Client: The target is an anti-sigma factor antagonist from Bacteroidales.
Target sequence: MKVSLTTNDSKTTVRIEGRLDTVAANDLEQALSPVWEQSHPDLYLDCRDMEYISSSGLRVFLKLKKYVLAQNGRLEVSELQPMVKGVFEMTGFDKLLLS
Starting binder: NSEEEEKEEEYEIEREFVKPLYGNLDKAIKRVAGFAGEPKHRKKVRAAMDLADELDEIVKIGEPELYEVFINLYLDLISVLLALAAQ

Predicted starting complex, target first:
């Protein structure tokens, strides 16, 4: 799994590539350290190259969404690969994270 | 007091997560039940059904103090469901 953060005009893009398994979910949470310092975060999760997500990965997305709501920010998620989109739909996380 | 106000704000945020998951619980249970006919899945199906029973009780109680417990147990159920689906 590879994660990169780019901030442009106060919008932070979080690009996630590969498999977001249990080990990678911990790495993602650590890489998000700059986000936990922002007030009113404006985030875009670019997950178009994310091939797999575990329940541990979903928990990191939940934590991120909870933080954004608490800070009156915004969270957008890119289009998802079909298998990953299926996981979001199966879990009900499409309604939590994509609306 | 400010401690009570912080708790109520936290409950309102957690409610945003809980409501859609409440709506998905029956669907998740149905998917787990679809694996019940295969003996190799018996242990995982039983574990998932025990979690589902606990989640159903939390939904019936409906207390905000249980929202975080619900979310954690729901993610445990989802972990088992994803493991079943990967077989």
């Amino acid at each position: 799994m590879k994660v990169s953060l780019t901030t442009n005009d106060s919008k932070t893009t979080v690009r996630i590539e590969g498999r977001l398994d249990t080990v990678a979910a911990n790495d993602l949470e650590q890489a998000l350290s700059p986000v936990w310092e922002q007030s009113h975060p404006d985030l875009y999760l670019d997950c178009r190259d994310m091939e797999y997500i575990s329940s541990s990965g979903l928990r990191v997305f939940l934590k991120l969404k909870k933080y954004v709501l608490a800070q009156n920010g915004r969270l957008e998620v890119s289009e998802l690969q079909p298998m990953v989109k299926g996981v979001f739909e199966m879990t009900g996380f499409d309604k939590l994270l994509l609306s | 007091n400010s401690e009570e106000e912080e708790k109520e704000e936290e409950y309102e945020i957690e409610r945003e997560f809980v409501k859609p998951l409440y709506g998905n619980l029956d669907k998740a249970i149905k998917r787990v039940a679809g694996f019940a006919g295969e003996p190799k899945h018996r242990k995982k199906v039983r574990a998932a059904m025990d979690l589902a029973d606990e989640l159903d009780e939390i939904v019936k109680i409906g207390e905000p103090e249980l929202y975080e417990v619900f979310i954690n147990l729901y993610l445990d159920l989802i972990s088992v469901l994803l493991a079943l689906a990967a077989q």
The complexes described here are computed models, and each design is judged by how its modelled interface scores, not by a binding measurement. The first design makes two replacements in the binder, F to Y at position 17 in helix 1 and Y to F at position 74 in helix 3. How does it compare with the start?

Consultant: It ranks lower, so the starting binder remains the working design. F17 packs against the target's L62, K65, K66, L69 and L96, while Y17 keeps only L62, K66 and L96. The side chain of Y74 hydrogen-bonds to the backbone of the target's T91. F74 has no hydroxyl, so it can only pack there. The two replacements come together, so the loss can't be assigned to either.

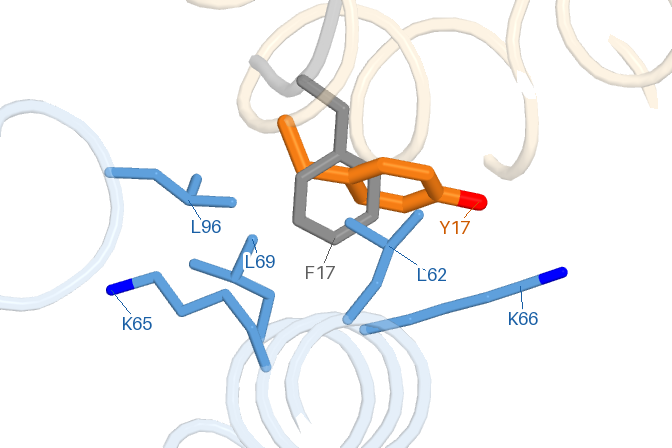
F to Y at position 17, with the old side chain gray, the new one orange and the target's L62, K65, K66, L69 and L96 blue. The close-ups each come from a single predicted structure, whose polar contacts are dashed; the discussion ignores those that don't recur across predictions.

Client: Next is a single replacement in helix 3, S to Y at position 79. What does it do?

Consultant: It is predicted to stabilize the complex, and Y79 joins the working design. S79 hardly reaches the target, touching S55 at most. The Y79 side chain hydrogen-bonds to the backbone of the target's I53 and S55 and packs on S54, S55 and L58. A likely reason is size: the larger side chain reaches a surface that serine leaves almost empty.

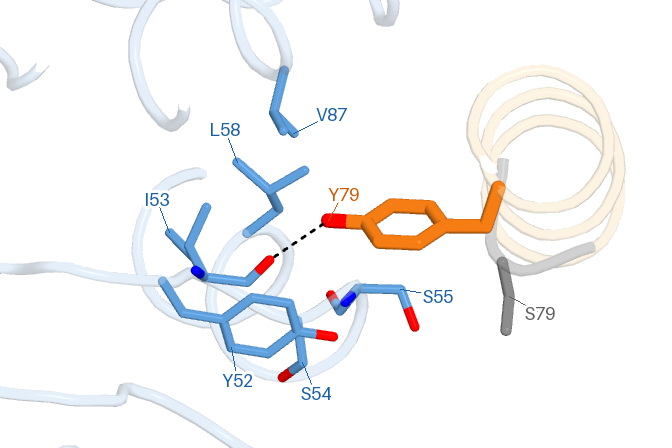
S to Y at position 79, with the target's Y52, I53, S54, S55, L58 and V87.

Client: Another design pairs F to P at position 17 with N to Q at position 72. Does the complex tolerate that?

Consultant: No, it is predicted to destabilize the complex severely, and both are dropped. In the working design F17 covers the target's L62, K65, K66, L69 and L96, and N72, in helix 3, hydrogen-bonds to R59. With both changed, the model no longer places the binder reliably, so there are no new contacts to read. Proline lacks the aromatic ring that fills this patch, which may contribute, but the share of each replacement is unknown.

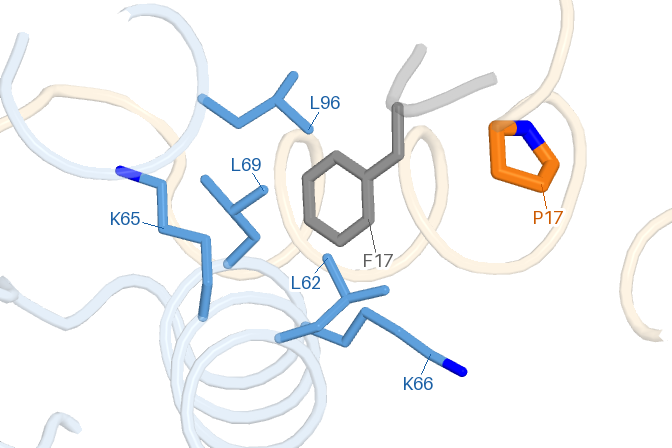
F to P at position 17, laid onto the earlier design's pose, with the target's L62, K65, K66, L69 and L96.

Client: What about L to F at position 21, also in helix 1?

Consultant: Predicted affinity decreases sharply, and L21 stays. L21 packs on the target's G92, F93 and L96; F21 loses all three and touches L62 instead. The binder's D76 gains a salt bridge with the target's R59, yet the design still falls far behind. The bulkier ring probably doesn't fit where leucine does.

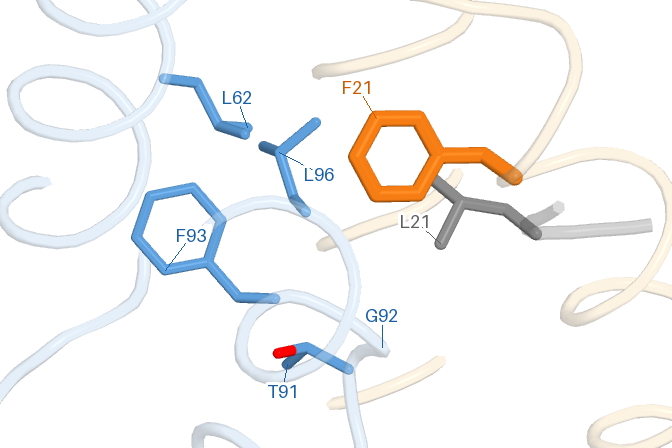
L to F at position 21, with the target's L62, T91, G92, F93 and L96.

Client: The target has lysines near position 17. How does F to E there fare?

Consultant: It is expected to be a much weaker binder, so the working design is unchanged. E17 does form a salt bridge with the target's K66 and still packs on K66 and L96, but contact with L62, K65 and L69 is gone. Nearby, the binder's E14 loses its own salt bridge with K66, and I13 loses A70. The new charge probably doesn't repay the lost hydrophobic contact.

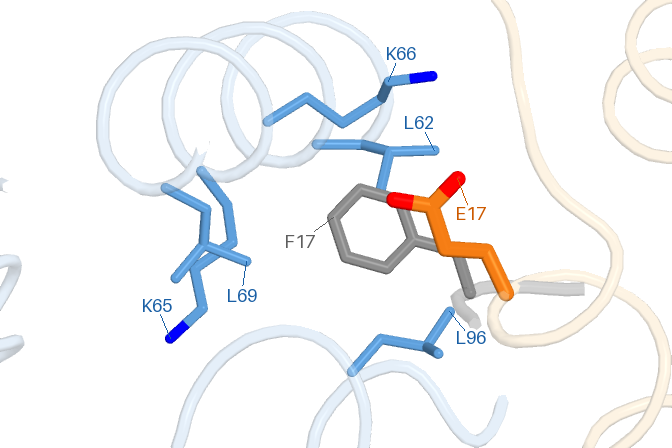
F to E at position 17, with the target's L62, K65, K66, L69 and L96.

Client: The next design has three replacements: E to D at position 14, L to K at position 75 and L to F at position 81. What happens?

Consultant: It ranks far worse, and none is kept. Before the change, E14 in helix 1 pairs with the target's K66. In helix 3, L75 packs on S55, R59, T91 and F93, and L81 packs on M90. Afterwards the binder has no dependable position in the model. Putting a charged lysine among L75's partly hydrophobic contacts is a plausible problem, but nothing here separates it from the other two.

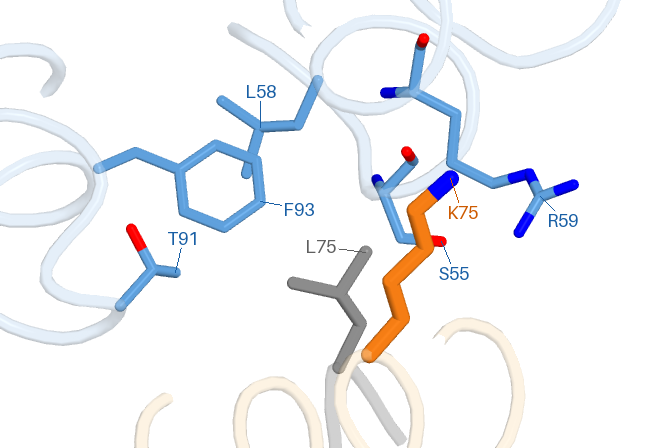
L to K at position 75, laid onto the earlier design's pose, with the target's S55, L58, R59, T91 and F93.

Client: Now N to S at position 24 in helix 1. Can serine do asparagine's job?

Consultant: Apparently not: the design ranks lower, and N24 stays. Its side chain hydrogen-bonds to the backbone of the target's M90 and T91, whereas S24 holds no lasting contact. Serine is shorter and probably can't reach. The binder's F17 also shifts, gaining F93 but losing K65 and K66.

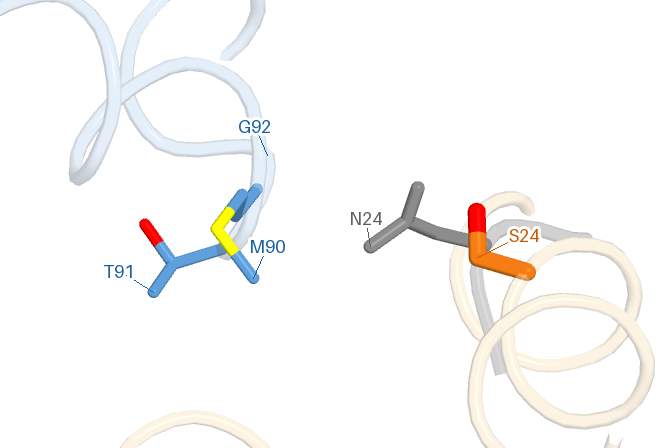
N to S at position 24, with the target's M90, T91 and G92.

Client: Suppose Y79 becomes V and, in the same helix, L82 becomes M. Is that any better?

Consultant: It is predicted to destabilize the complex, so Y79 and L82 both remain. V79 gives up the tyrosine's hydrogen bonds to the backbone of the target's I53 and S55, and most of its packing. M82 moves onto S54, S55 and L58 and keeps V87, but loses M90. Valine is too small to replace what tyrosine covers, though the drop belongs to the pair.

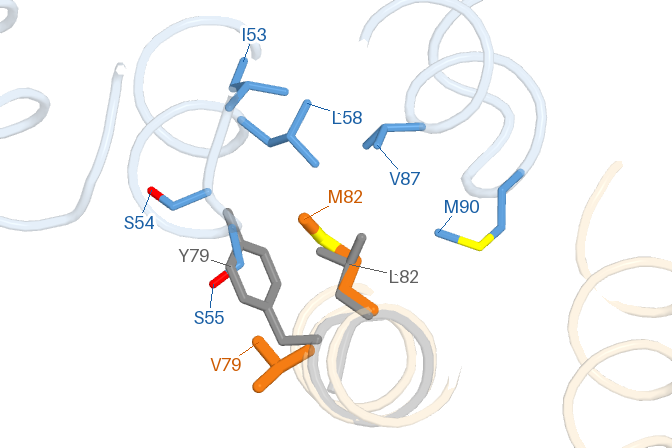
Y to V at position 79 and L to M at position 82, with the old binder laid onto the new pose and the target's I53, S54, S55, L58, V87 and M90.

Client: Back at position 24, what if N becomes F?

Consultant: Predicted affinity decreases greatly, and N24 is retained. The model finds no trustworthy pose, so only the loss can be described: asparagine's hydrogen bonds to the backbone of the target's M90 and T91. A phenylalanine side chain can't make hydrogen bonds of that kind, which probably matters here.

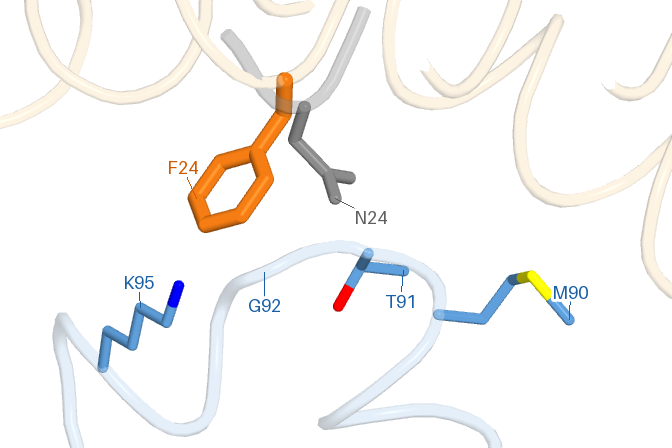
N to F at position 24, laid onto the earlier design's pose, with the target's M90, T91, G92 and K95.

Client: And at position 21, L to T?

Consultant: That design ranks far lower, and L21 stays. Again the binder can't be placed with confidence. Threonine is smaller and more polar than leucine, so it is probably a poor substitute against the target's F93 and L96.

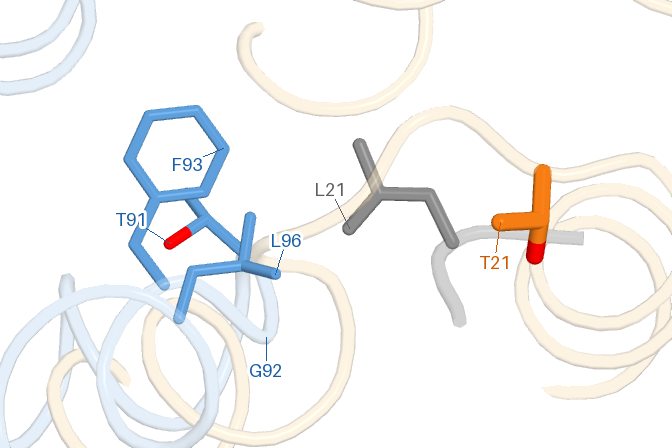
L to T at position 21, laid onto the earlier design's pose, with the target's T91, G92, F93 and L96.

Client: Here is another triple: A to L at position 28 and R to H at position 31, both in helix 1, with V to E at position 69 in helix 3. Where does it land?

Consultant: It ranks better, and all three enter the working design. A28 has no steady contact, while L28 packs on the target's M90. R31 and H31 both pack on M90, and position 69 touches nothing before or after. Elsewhere, the side chain of K27 now hydrogen-bonds to the backbone of the target's E89. L28's added hydrophobic contact may help, but the gain belongs to the set.

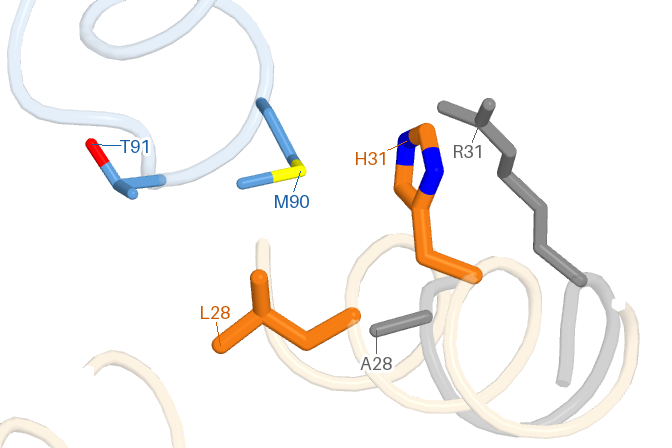
A to L at position 28 and R to H at position 31, with the target's M90 and T91.

Client: From there, F17 becomes W and L28 becomes A. What is the effect?

Consultant: It is expected to be a far weaker binder, and both replacements are rejected. W17 keeps the target's L62, K66 and L96 but loses K65 and L69. A28 is too small to hold L28's contact with M90, and H31 loses M90 too. K27's hydrogen bond to the backbone of E89 also disappears. This design alone can't say which replacement costs more.

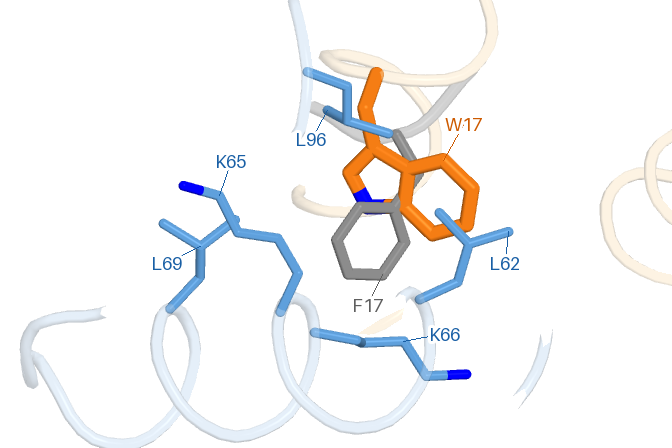
F to W at position 17, with the target's L62, K65, K66, L69 and L96.

Client: What if the same two positions take D at 17 and W at 28?

Consultant: The complex is predicted to be strongly destabilized, so F17 and L28 stay. No reliable pose emerges. Aspartate is small and charged, a likely mismatch for the hydrophobic part of F17's site, but the effect of W28 can't be separated from it.

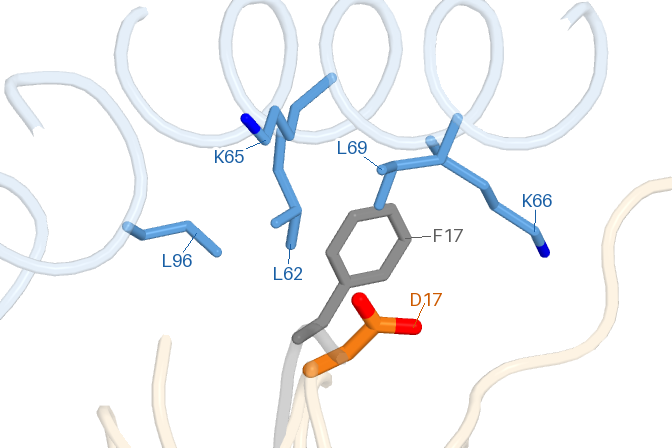
F to D at position 17, laid onto the earlier design's pose, with the target's L62, K65, K66, L69 and L96.

Client: Two replacements in helix 3 now: E to K at position 68 and Y to E at position 79. Is giving up Y79 costly?

Consultant: Not in this pairing: the design ranks higher, and K68 and E79 become part of the working design. By this stage Y79 packs only on the target's S55, and E79 scarcely touches it. K68 sits near K66, a like charge that would not be expected to help. The binder's E10, I13 and E14 all gain packing on K66, but the direct contacts of the two new residues don't explain the improvement.

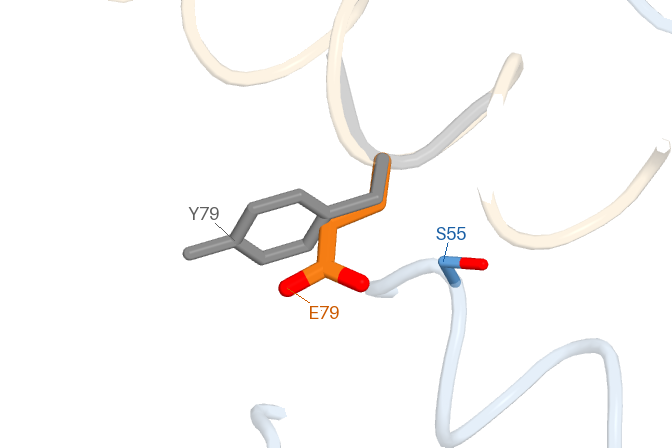
Y to E at position 79, with the target's S55.

Client: Does I to H at position 71, in helix 3, add anything?

Consultant: It adds contacts, yet the design ranks worse, and I71 stays. I71 only grazes the target's L62; H71 packs on L62 and K66 and hydrogen-bonds to K66. Meanwhile the binder's E10 loses its salt bridge with K66. The new polar contact may not make up for that lost charge pairing.

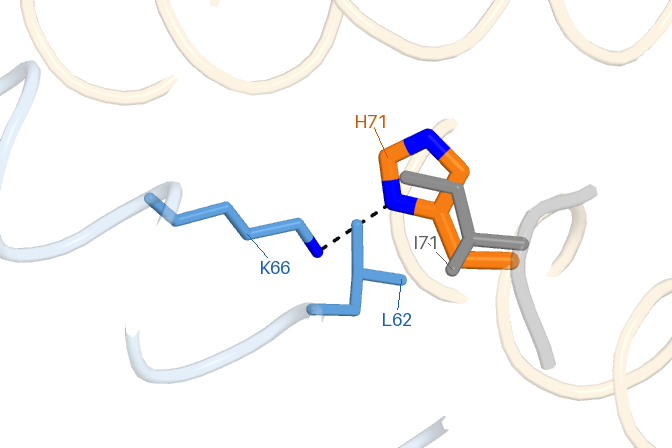
I to H at position 71, with the target's L62 and K66.

Client: Next, E to D at position 14, E to V at position 79 and L to M at position 81. How does that trio do?

Consultant: Predicted affinity falls heavily, and all three are discarded. D14 keeps the salt bridge with the target's K66 but, being shorter, loses the packing. V79 barely meets S55, just as E79 does, and M81 still packs on M90. Other losses include F17's contact with L96 and N72's hydrogen bond to R59. These changes look modest beside so large a drop, and the three can't be untangled.

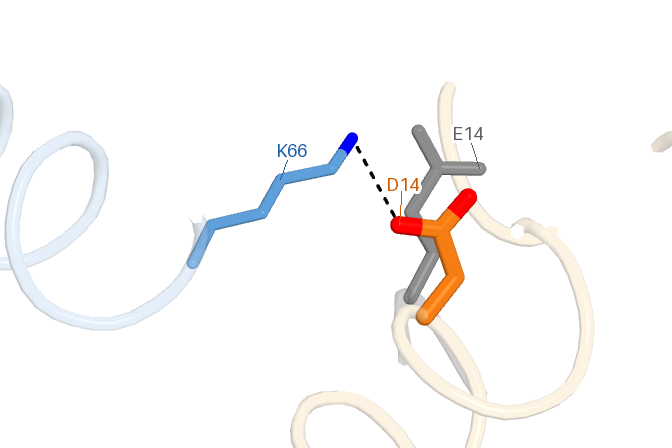
E to D at position 14, with the target's K66.

Client: And H to Q at position 31 together with Y to V at position 74?

Consultant: This design ranks far below the working design, which stands. Q31 exchanges packing on the target's M90 for a hydrogen bond to its backbone. V74 touches nothing, whereas Y74 hydrogen-bonds to the backbone of T91 and packs on F93. Valine has neither the hydroxyl nor the ring, a plausible cause, though Q31 may share the blame. The binder's E10 also loses its salt bridge with K66.

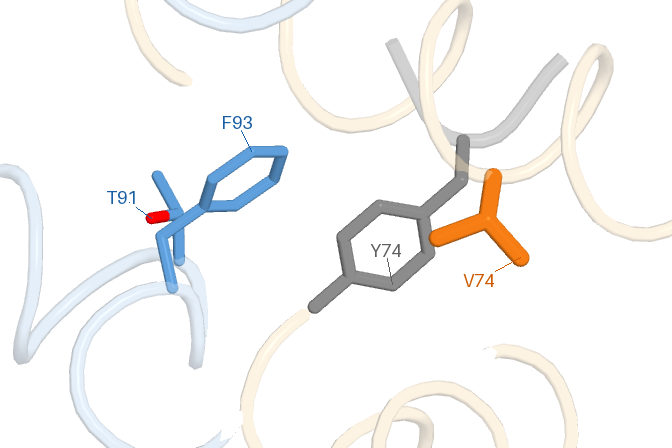
Y to V at position 74, with the target's T91 and F93.

Client: What does F to W at position 17 do by itself, with L28 kept?

Consultant: It is predicted to destabilize the complex strongly, and F17 remains. As before, W17 holds the target's L62, K66 and L96 but not K65 or L69. The binder's E10 and E14 also lose packing on K66. Tryptophan is aromatic but larger, and probably fits this site less well. With L28 in place, the replacement is clearly harmful on its own.

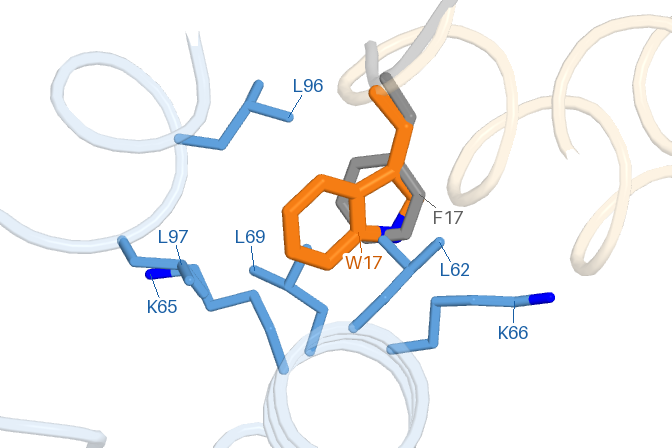
F to W at position 17, with the target's L62, K65, K66, L69, L96 and L97.

Client: Which design is best overall, and what does this target want from a binder?

Consultant: The best is the working design carrying Y79E and E68K on top of A28L, R31H and V69E, and it ranks far better than the start.
Final design: NSEEEEKEEEYEIEREFVKPLYGNLDKLIKHVAGFAGEPKHRKKVRAAMDLADELDEIVKIGEPELYKEFINLYLDLIEVLLALAAQ

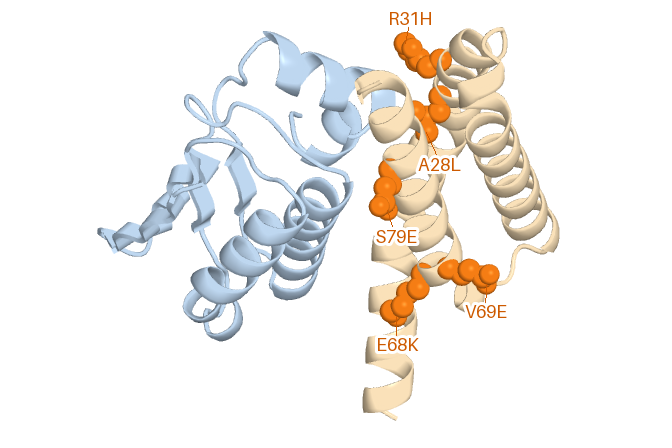
The whole final complex, with the target pale blue, the binder pale orange and the side chains that differ from the start as orange spheres.

Client: So what should a designer carry away?

Consultant: The predictions favor a hydrophobic core from helix 1. Position 17 wants phenylalanine against the target's L62, K65, K66, L69 and L96: E and W each fail badly alone, and Y, P and D fare no better in combinations. Position 21 wants leucine against F93 and L96, since both F and T are far worse.

Position 24 wants asparagine, whose side chain hydrogen-bonds to the backbone of M90 and T91; S is worse and F much worse. Tyrosine at 74 also bonds to T91's backbone. Both designs that replace it lose ground, but always with a second change.

Around the target's K66, glutamates at 10 and 14 offer opposite charge. Near M90, leucines at 28 and 81 and histidine at 31 supply packing, though their individual worth is untested. The same holds for L75, which packs on L58, R59 and F93, and for N72, which hydrogen-bonds to R59.

Position 79 is more forgiving: Y beats S alone, yet E later succeeds alongside K68. Above all, avoid trading the core for a new polar contact. E17, F21 and H71 each bring a new salt bridge or hydrogen bond somewhere in the interface, and each design still ranks lower.